The starting design is a nanobody (VHH) modeled against a type II toxin-antitoxin system RelE/ParE family toxin from Lentilactobacillus kefiri. Residues are numbered sequentially along each chain, not by an antibody scheme.

Target sequence: MEKYELLYTDSFANSLDTFISDWKKLKLSQKKIDQYVQKIFELVHSLEYFSDRFADVTDLYQFDQRTRRILIGRQYAIMYRVDQKSRRVYVGSLVSQTQMNFKF

Starting nanobody: EVQLVESGGGLVQAGGSLRLSCAASGRTLSIVAIGWFRQAPGKERTFVARILWFADLTYYADSVKGRFTISRDNAKNTVYLQMNSLKPEDTAIYYCAASNGYNIEKGVDYWGQGTQVTVSS

Predicted complex (target, then binder):
Amino acid sequence: MEKYELLYTDSFANSLDTFISDWKKLKLSQKKIDQYVQKIFELVHSLEYFSDRFADVTDLYQFDQRTRRILIGRQYAIMYRVDQKSRRVYVGSLVSQTQMNFKF
Amino acid sequence: EVQLVESGGGLVQAGGSLRLSCAASGRTLSIVAIGWFRQAPGKERTFVARILWFADLTYYADSVKGRFTISRDNAKNTVYLQMNSLKPEDTAIYYCAASNGYNIEKGVDYWGQGTQVTVSS
């Protein structure tokens, strides 16, 4: 089983920080925020061994590089890209599922 | 891999304050959680506080809640532990710790060298 190194991009860091800040402004409880964030990292960590498991969305979002999407419930998604030569996964933006314009 | 370098330890009177720093270097893009553990004389290493590497989401041990504050400076790849209202029972070696996973208490992937904090009566 091939293990991939997970690398978190600035887009992921900024979007995660923004979503957490927004959830606090919406008065979500700490417990609920922790549950969302824990779920995010559980799904992302599965990519260490199962990097191809989620849908290719390159054409859907008109990306110039192969891009895959993890769906989180009905509300959110995480973009990621796989570099098979270096065995690296680059974790991109966390977005709303209704959002159609965003950077990786 | 990742190196963690603590600083800011020392001797302080009870009721005083101290600020610890932890500078991270190396492949920090893999870090998810970073924080502090401590080891009192003759005791096991115990969790103190953590913050997410990417976001201001903090968690504290009950024994330090309200007195200690963890924070981060993304530009410097540094996290801080502000320790206020210090008590003699806070005396310990404080270790910076980082994890590639969300739950740092389940497993620490990188440890610093430790910095001594001594709180006198």
């Amino acid at each position: 089983m091939e293990k991939y190194e997970l690398l978190y991009t600035d887009s992921f860091a900024n979007s995660l920080d923004t979503f957490i800040s927004d959830w606090k402004k919406l008065k979500l409880s700490q417990k609920k925020i922790d549950q969302y964030v824990q779920k995010i990292f559980e799904l992302v960590h599965s990519l260490e061994y199962f990097s191809d498991r989620f849908a290719d969305v390159t054409d859907l979002y008109q990306f110039d590089q192969r891009t895959r999407r993890i769906l989180i419930g009905r509300q959110y998604a995480i973009m990621y890209r796989v570099d098979q030569k270096s065995r690296r996964v680059y974790v991109g933006s966390l977005v709303s599922q209704t959002q159609m314009n965003f950077k990786f | 891999e990742v190196q963690l370098v603590e600083s800011g330890g020392g001797l302080v009177q009870a009721g005083g304050s101290l600020r610890l720093s932890c500078a991270a270097s190396g492949r920090t893009l893999s870090i998810v959680a970073i924080g502090w553990f401590r080891q009192a004389p003759g005791k096991e290493r115990t969790f103190v506080a953590r913050i997410l590497w990417f976001a201001d989401l903090t968690y504290y041990a009950d024994s330090v809640k309200g007195r200690f504050t963890i924070s981060r400076d993304n530009a410097k790849n540094t996290v801080y532990l502000q320790m206020n209202s210090l008590k003699p029972e806070d005396t310990a070696i404080y270790y910076c710790a980082a994890s590639n996973g969300y739950n740092i208490e389940k497993g620490v992937d990188y440890w610093g060298q430790g910095t001594q904090v001594t709180v006198s009566s």

In CDR1, R27 forms a salt bridge with target E5, L29 pairs backbones with target Y8, and V32 rests on target Y8 and F41. In CDR2, F54, A55, D56 and L57 lie against the target's helices, while framework R72 pairs with target D17. In CDR3, N100 and Y102 hydrogen-bond to target H45 and D34, respectively. All structures and binding effects here are computed estimates, untested by experiment.

## Variant 1

Q: In CDR2, D56 hydrogen-bonds through its backbone to target K24. What does D56S do?

A: It is predicted to diminish binding sharply. Serine only grazes target D17 and K24, and binder residues 54, 55 and 57 each lose a contact. Aspartate may hold the loop in shape, or its charge may suit the nearby lysine.

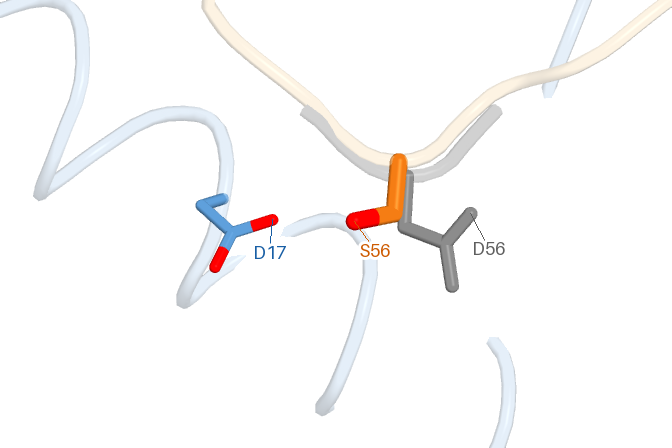
D56S near target D17, with the old side chain gray, the new one orange and the target blue. Dashes in these pictures mark polar contacts in a single prediction; the discussion ignores those that don't recur across predictions.

## Variant 2

Q: F54 in CDR2 packs against target Y8, F12 and A13, while G101 in CDR3 brushes target H45. How do F54L and G101R fare together?

A: The pair is expected to enhance affinity and becomes the best design so far. L54 keeps those nonpolar partners and adds target F41. R101 packs and hydrogen-bonds with target H45 and forms a salt bridge to E48. Leucine may fit the aromatic patch better, but this variant cannot apportion the credit.

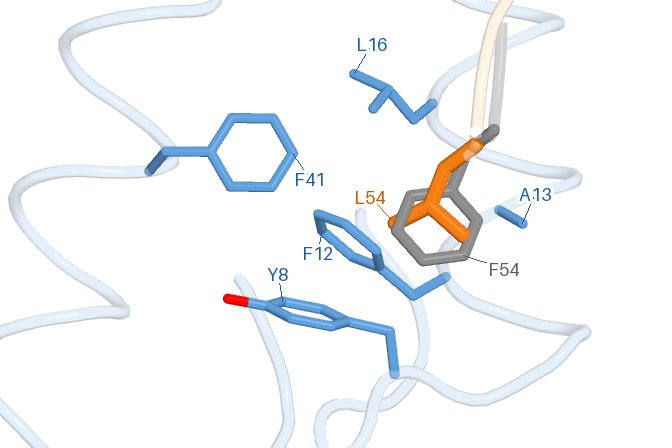
F54L among target Y8, F12, A13, L16 and F41.

## Variant 3

Q: L57 in CDR2 lies against target I20 and V37. What follows from L57E?

A: The variant is far less likely to bind, by the model, and has no reliable pose. Burying a carboxylate against these hydrophobic side chains probably costs too much.

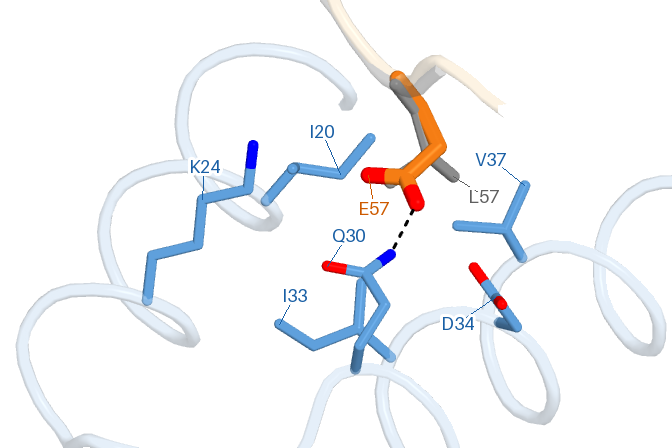
L57E near target I20, I33, D34 and V37.

## Variant 4

Q: V32 in CDR1 touches target Y8 and F41, and L57 touches target I20 and V37. What about V32P with L57T?

A: This combination comes out far behind in the prediction, with no trustworthy placement. Proline could distort CDR1, and threonine offers less nonpolar surface than leucine. Either or both may be responsible.

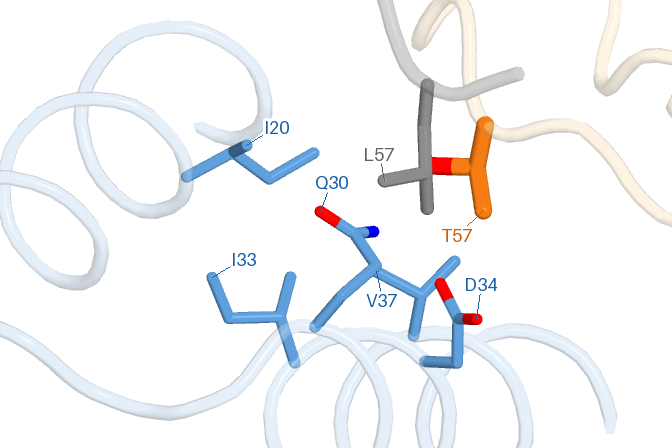
L57T near target I20, I33 and V37.

## Variant 5

Q: V32F puts a ring where valine meets target Y8 and F41. How does it compare with the best design so far?

A: It is computed to be strongly unfavorable. F32 keeps both partners and adds target V37, but L54 loses target F41, and R101 trades target H45 and E48 for F41. The ring seems to crowd its neighbors out of position.

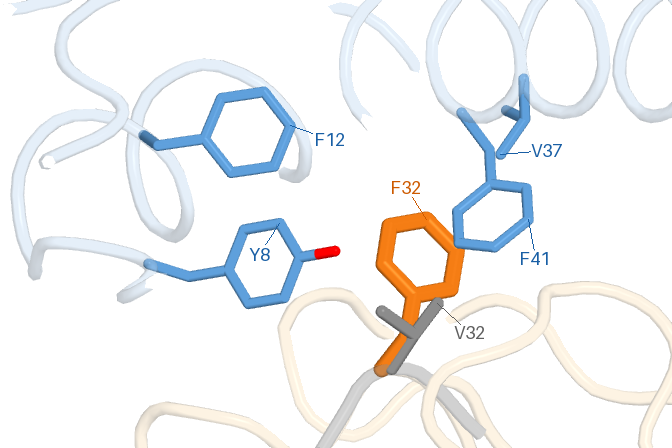
V32F beside target Y8, F12, V37 and F41.

## Variant 6

Q: What happens when V32W places tryptophan at that same contact with target Y8 and F41?

A: The substitution is expected to reduce affinity greatly, and the model cannot dock the nanobody with confidence. The indole is probably too large for a space that valine fills.

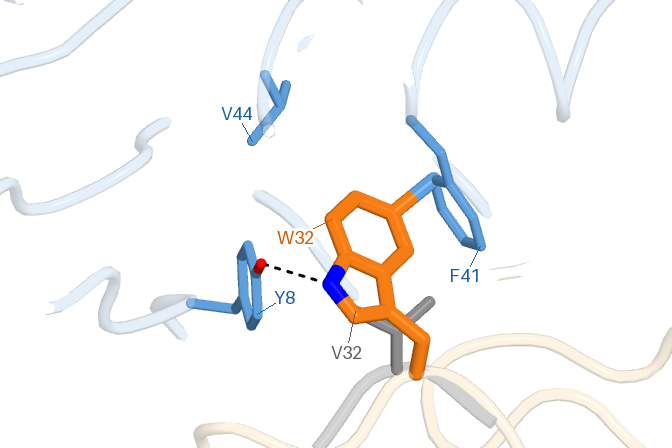
V32W near target Y8, F41 and V44.

## Variant 7

Q: L29 in CDR1 pairs backbones with target Y8. Y102 in CDR3 hydrogen-bonds to the target's D34 backbone and lies across V37, Q38 and F41. What do L29R and Y102K do?

A: Together they are predicted to diminish binding. R29 keeps the backbone pairing and gains a salt bridge to target D10. K102 forms one to target D34 but loses Q38. The new charge pairs may not repay the loss of tyrosine's broad ring, though the two effects are not separated here.

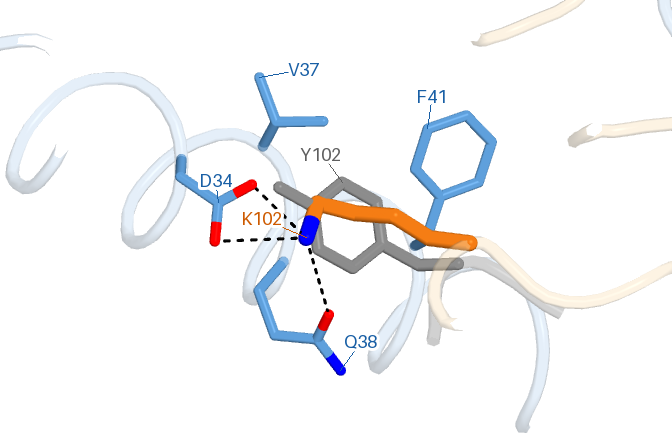
Y102K beside target D34, V37, Q38 and F41.

## Variant 8

Q: V32L adds one carbon to the side chain resting on target Y8 and F41. What is the effect?

A: The variant falls far behind in the prediction. L32 retains only F41, and binder L29 loses its backbone pairing with target Y8. New contacts appear at target Q30, I33 and D34, suggesting that leucine's different shape shifts the nanobody away from the strand.

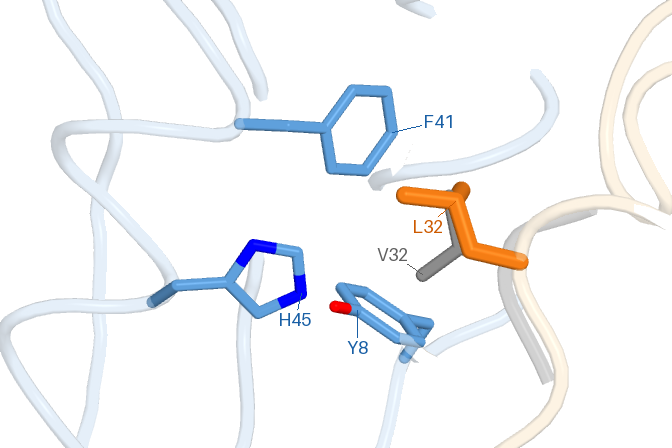
V32L near target Y8, F41 and H45.

## Variant 9

Q: R101 engages target H45 and forms a salt bridge with E48. How does R101L fare?

A: Predicted binding is essentially unchanged, and R101 stays. Leucine loses the salt bridge and scarcely reaches H45, so arginine's contacts appear dispensable. This hints that F54L supplied much of the earlier gain, without proving it.

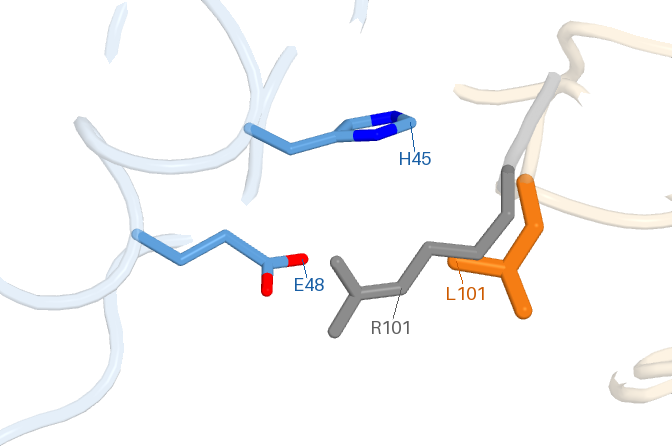
R101L near target H45 and E48.

## Variant 10

Q: In the best design so far, N100 in CDR3 only skims target Y8 and H45. What does N100L do?

A: It is predicted to boost binding and is carried forward. The backbone of L100 hydrogen-bonds to target H45, while binder A55, L57 and Y102 regain contacts with target D17, I33 and D34, respectively. Leucine's side chain has no evident partner, so it may help indirectly by settling the loop.

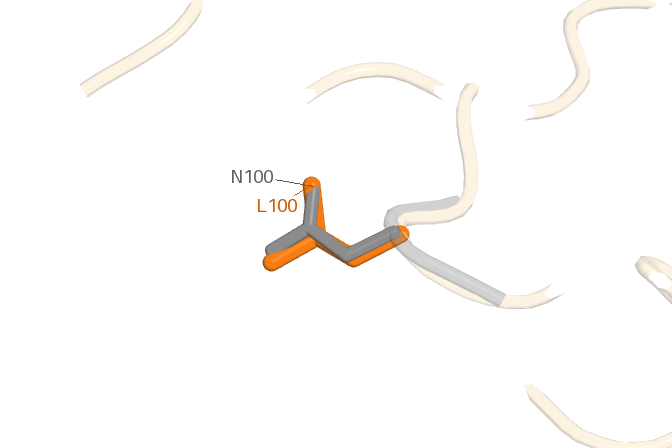
N100L, with no target residue close enough to be drawn.

## Variant 11

Q: L100 has its backbone bond to target H45, and Y102 spans target D34, V37, Q38 and F41. What results from L100Y with Y102R?

A: By the model, this variant is much less likely to bind, and no convincing pose emerges. A ring at 100 might disturb CDR3, or a charge at 102 might suit the nonpolar surface poorly.

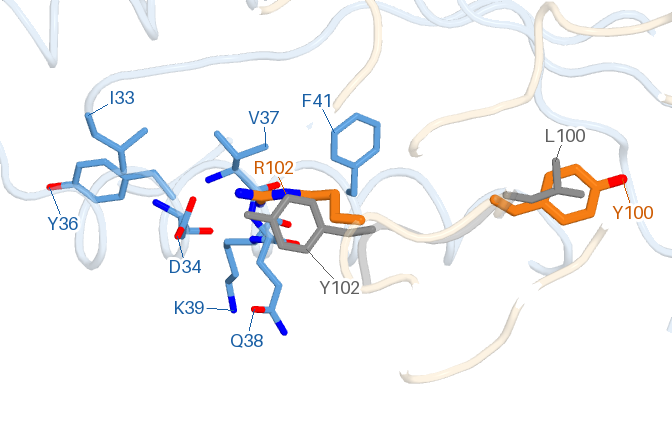
Y102R and L100Y laid onto the earlier design's pose, near target D34, V37, Q38 and F41.

## Variant 12

Q: V32 and L54 share target Y8 and F41, and L54 also touches F12 and A13. How do V32I and L54S compare?

A: The pair is computed to be highly unfavorable. I32 keeps valine's partners, but S54 retains only target A13. Uncovering the aromatic patch is the likelier cause, although isoleucine's extra bulk may contribute.

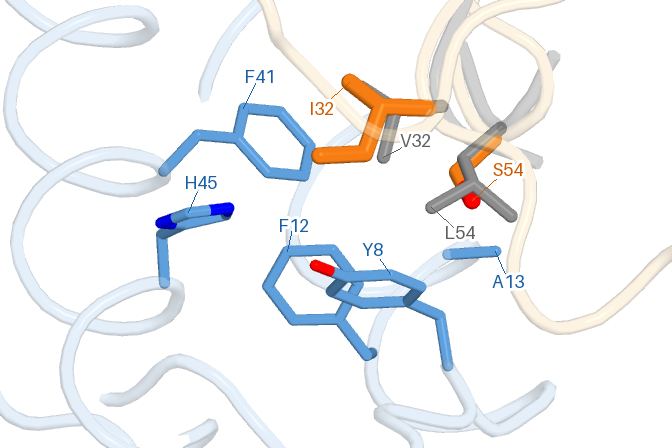
L54S and V32I near target Y8, F12, A13 and F41.

## Variant 13

Q: Y102 hydrogen-bonds to target D34 and covers V37, Q38 and F41. What does Y102K do alone in the best design so far?

A: A large reduction in affinity is expected. Lysine touches only target V37 and Q38, with no salt bridge to D34 this time. A flexible, charged chain apparently cannot replace both the ring's packing and the hydrogen bonds.

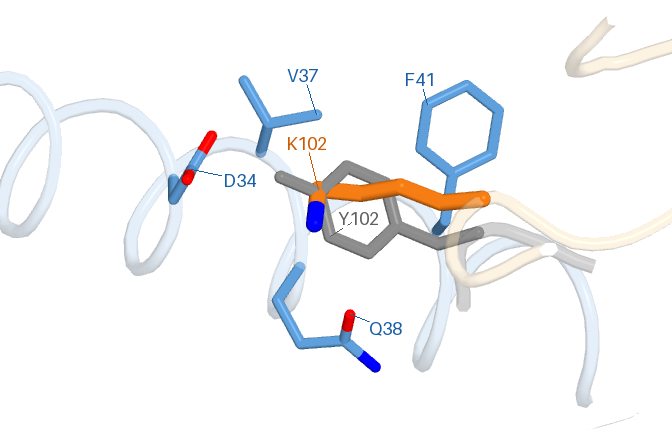
Y102K near target D34, V37, Q38 and F41.

## Variant 14

Q: R101 touches target H45 and E48, while K106, also in CDR3, has no lasting target contact. What about R101G with K106E?

A: The variant comes out behind in the prediction. G101 hardly meets H45, E106 finds no steady partner, and binder A55 and D56 lose contacts with the target. Since R101L made little predicted difference, the lost salt bridge is a weak explanation. Glycine's flexibility or the charge reversal could matter, but the contacts do not settle it.

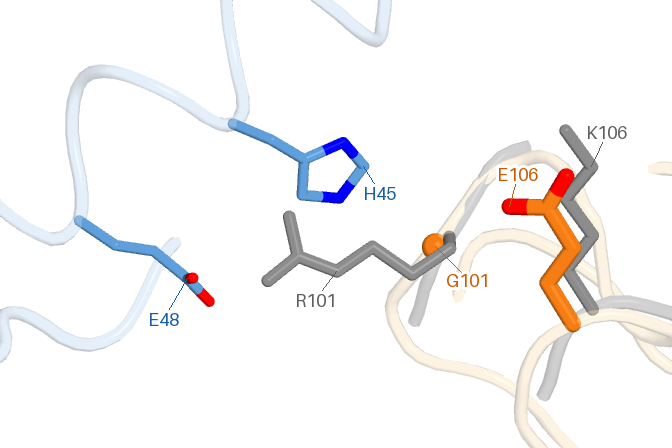
R101G and K106E, with target H45 and E48.

## Variant 15

Q: L57 packs against target I20, I33 and V37, and R101 meets target H45 and E48. How do L57Y and R101T fare?

A: They are computed to be unfavorable. Y57 gains hydrogen bonds to the target's backbone at Q30 and D34 but leaves V37, and Y102 loses its own bond to the D34 backbone. T101 touches only H45. The two tyrosines may compete for space, though neither substitution is isolated.

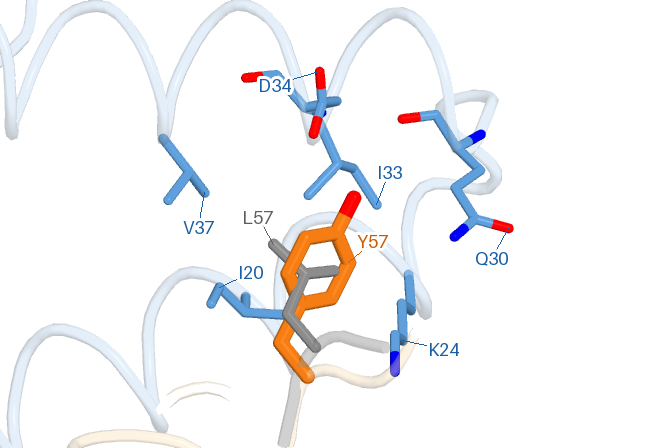
L57Y among target I20, Q30, I33, D34 and V37.

## Variant 16

Q: Y102L puts leucine where tyrosine bonds to target D34 and covers V37, Q38 and F41. What is the result?

A: It is expected to reduce affinity, though less severely than lysine alone. L102 keeps all three packing partners but loses the hydrogen bonds to D34. This suggests that tyrosine contributes through both its ring and its hydroxyl.

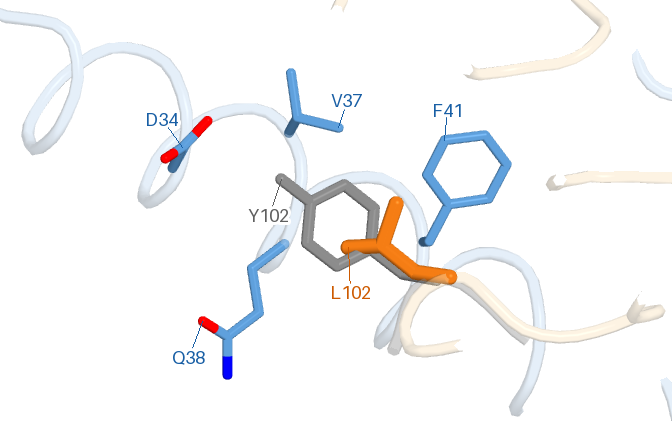
Y102L beside target D34, V37, Q38 and F41.

## Variant 17

Q: L29 meets target Y8 backbone to backbone. What does L29N do?

A: This variant comes out ahead in the prediction and is kept. N29 preserves the pairing and adds packing against target L7. A compact polar side chain may sit more comfortably at the strand's edge, though one added contact only partly explains the gain.

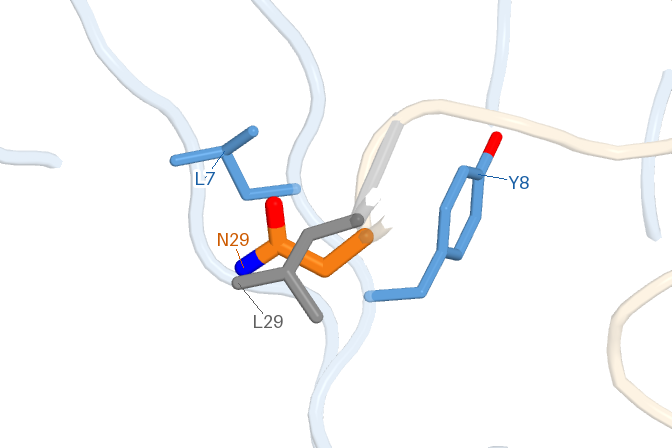
L29N beside target L7 and Y8.

## The resulting design

The best design overall carries L29N, F54L, N100L and G101R. It has a confidently modeled interface and is far more likely to bind than the start, by the model.

Final nanobody: EVQLVESGGGLVQAGGSLRLSCAASGRTNSIVAIGWFRQAPGKERTFVARILWLADLTYYADSVKGRFTISRDNAKNTVYLQMNSLKPEDTAIYYCAASLRYNIEKGVDYWGQGTQVTVSS

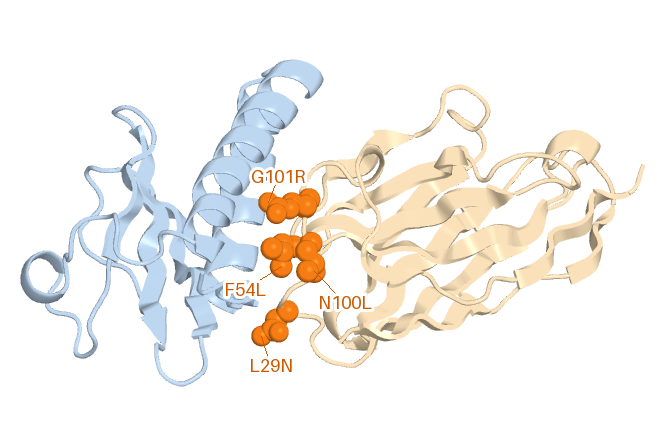
The whole final complex, with the target pale blue, the binder pale orange and side chains that differ from the start as orange spheres.

## What this target wants

The predictions favor close-fitting nonpolar side chains over target Y8, F12, V37 and F41. On the binder, that means a small valine at 32, leucine at 54 against the aromatic patch, and leucine at 57 against target I33 and V37. Tyrosine suits 102 because it can cover the helix while hydrogen-bonding to target D34.

Around this core, they favor asparagine at 29 with its backbone paired to target Y8, aspartate over serine at 56, and leucine at 100, the last two perhaps for loop shape. Position 101 accepts arginine or leucine about equally.

They argue against enlarging position 32, placing a negative charge at 57, or replacing the tyrosine at 102, and probably against a small polar residue at 54. Added salt bridges are not a dependable route to better predicted binding when they come at the cost of packing.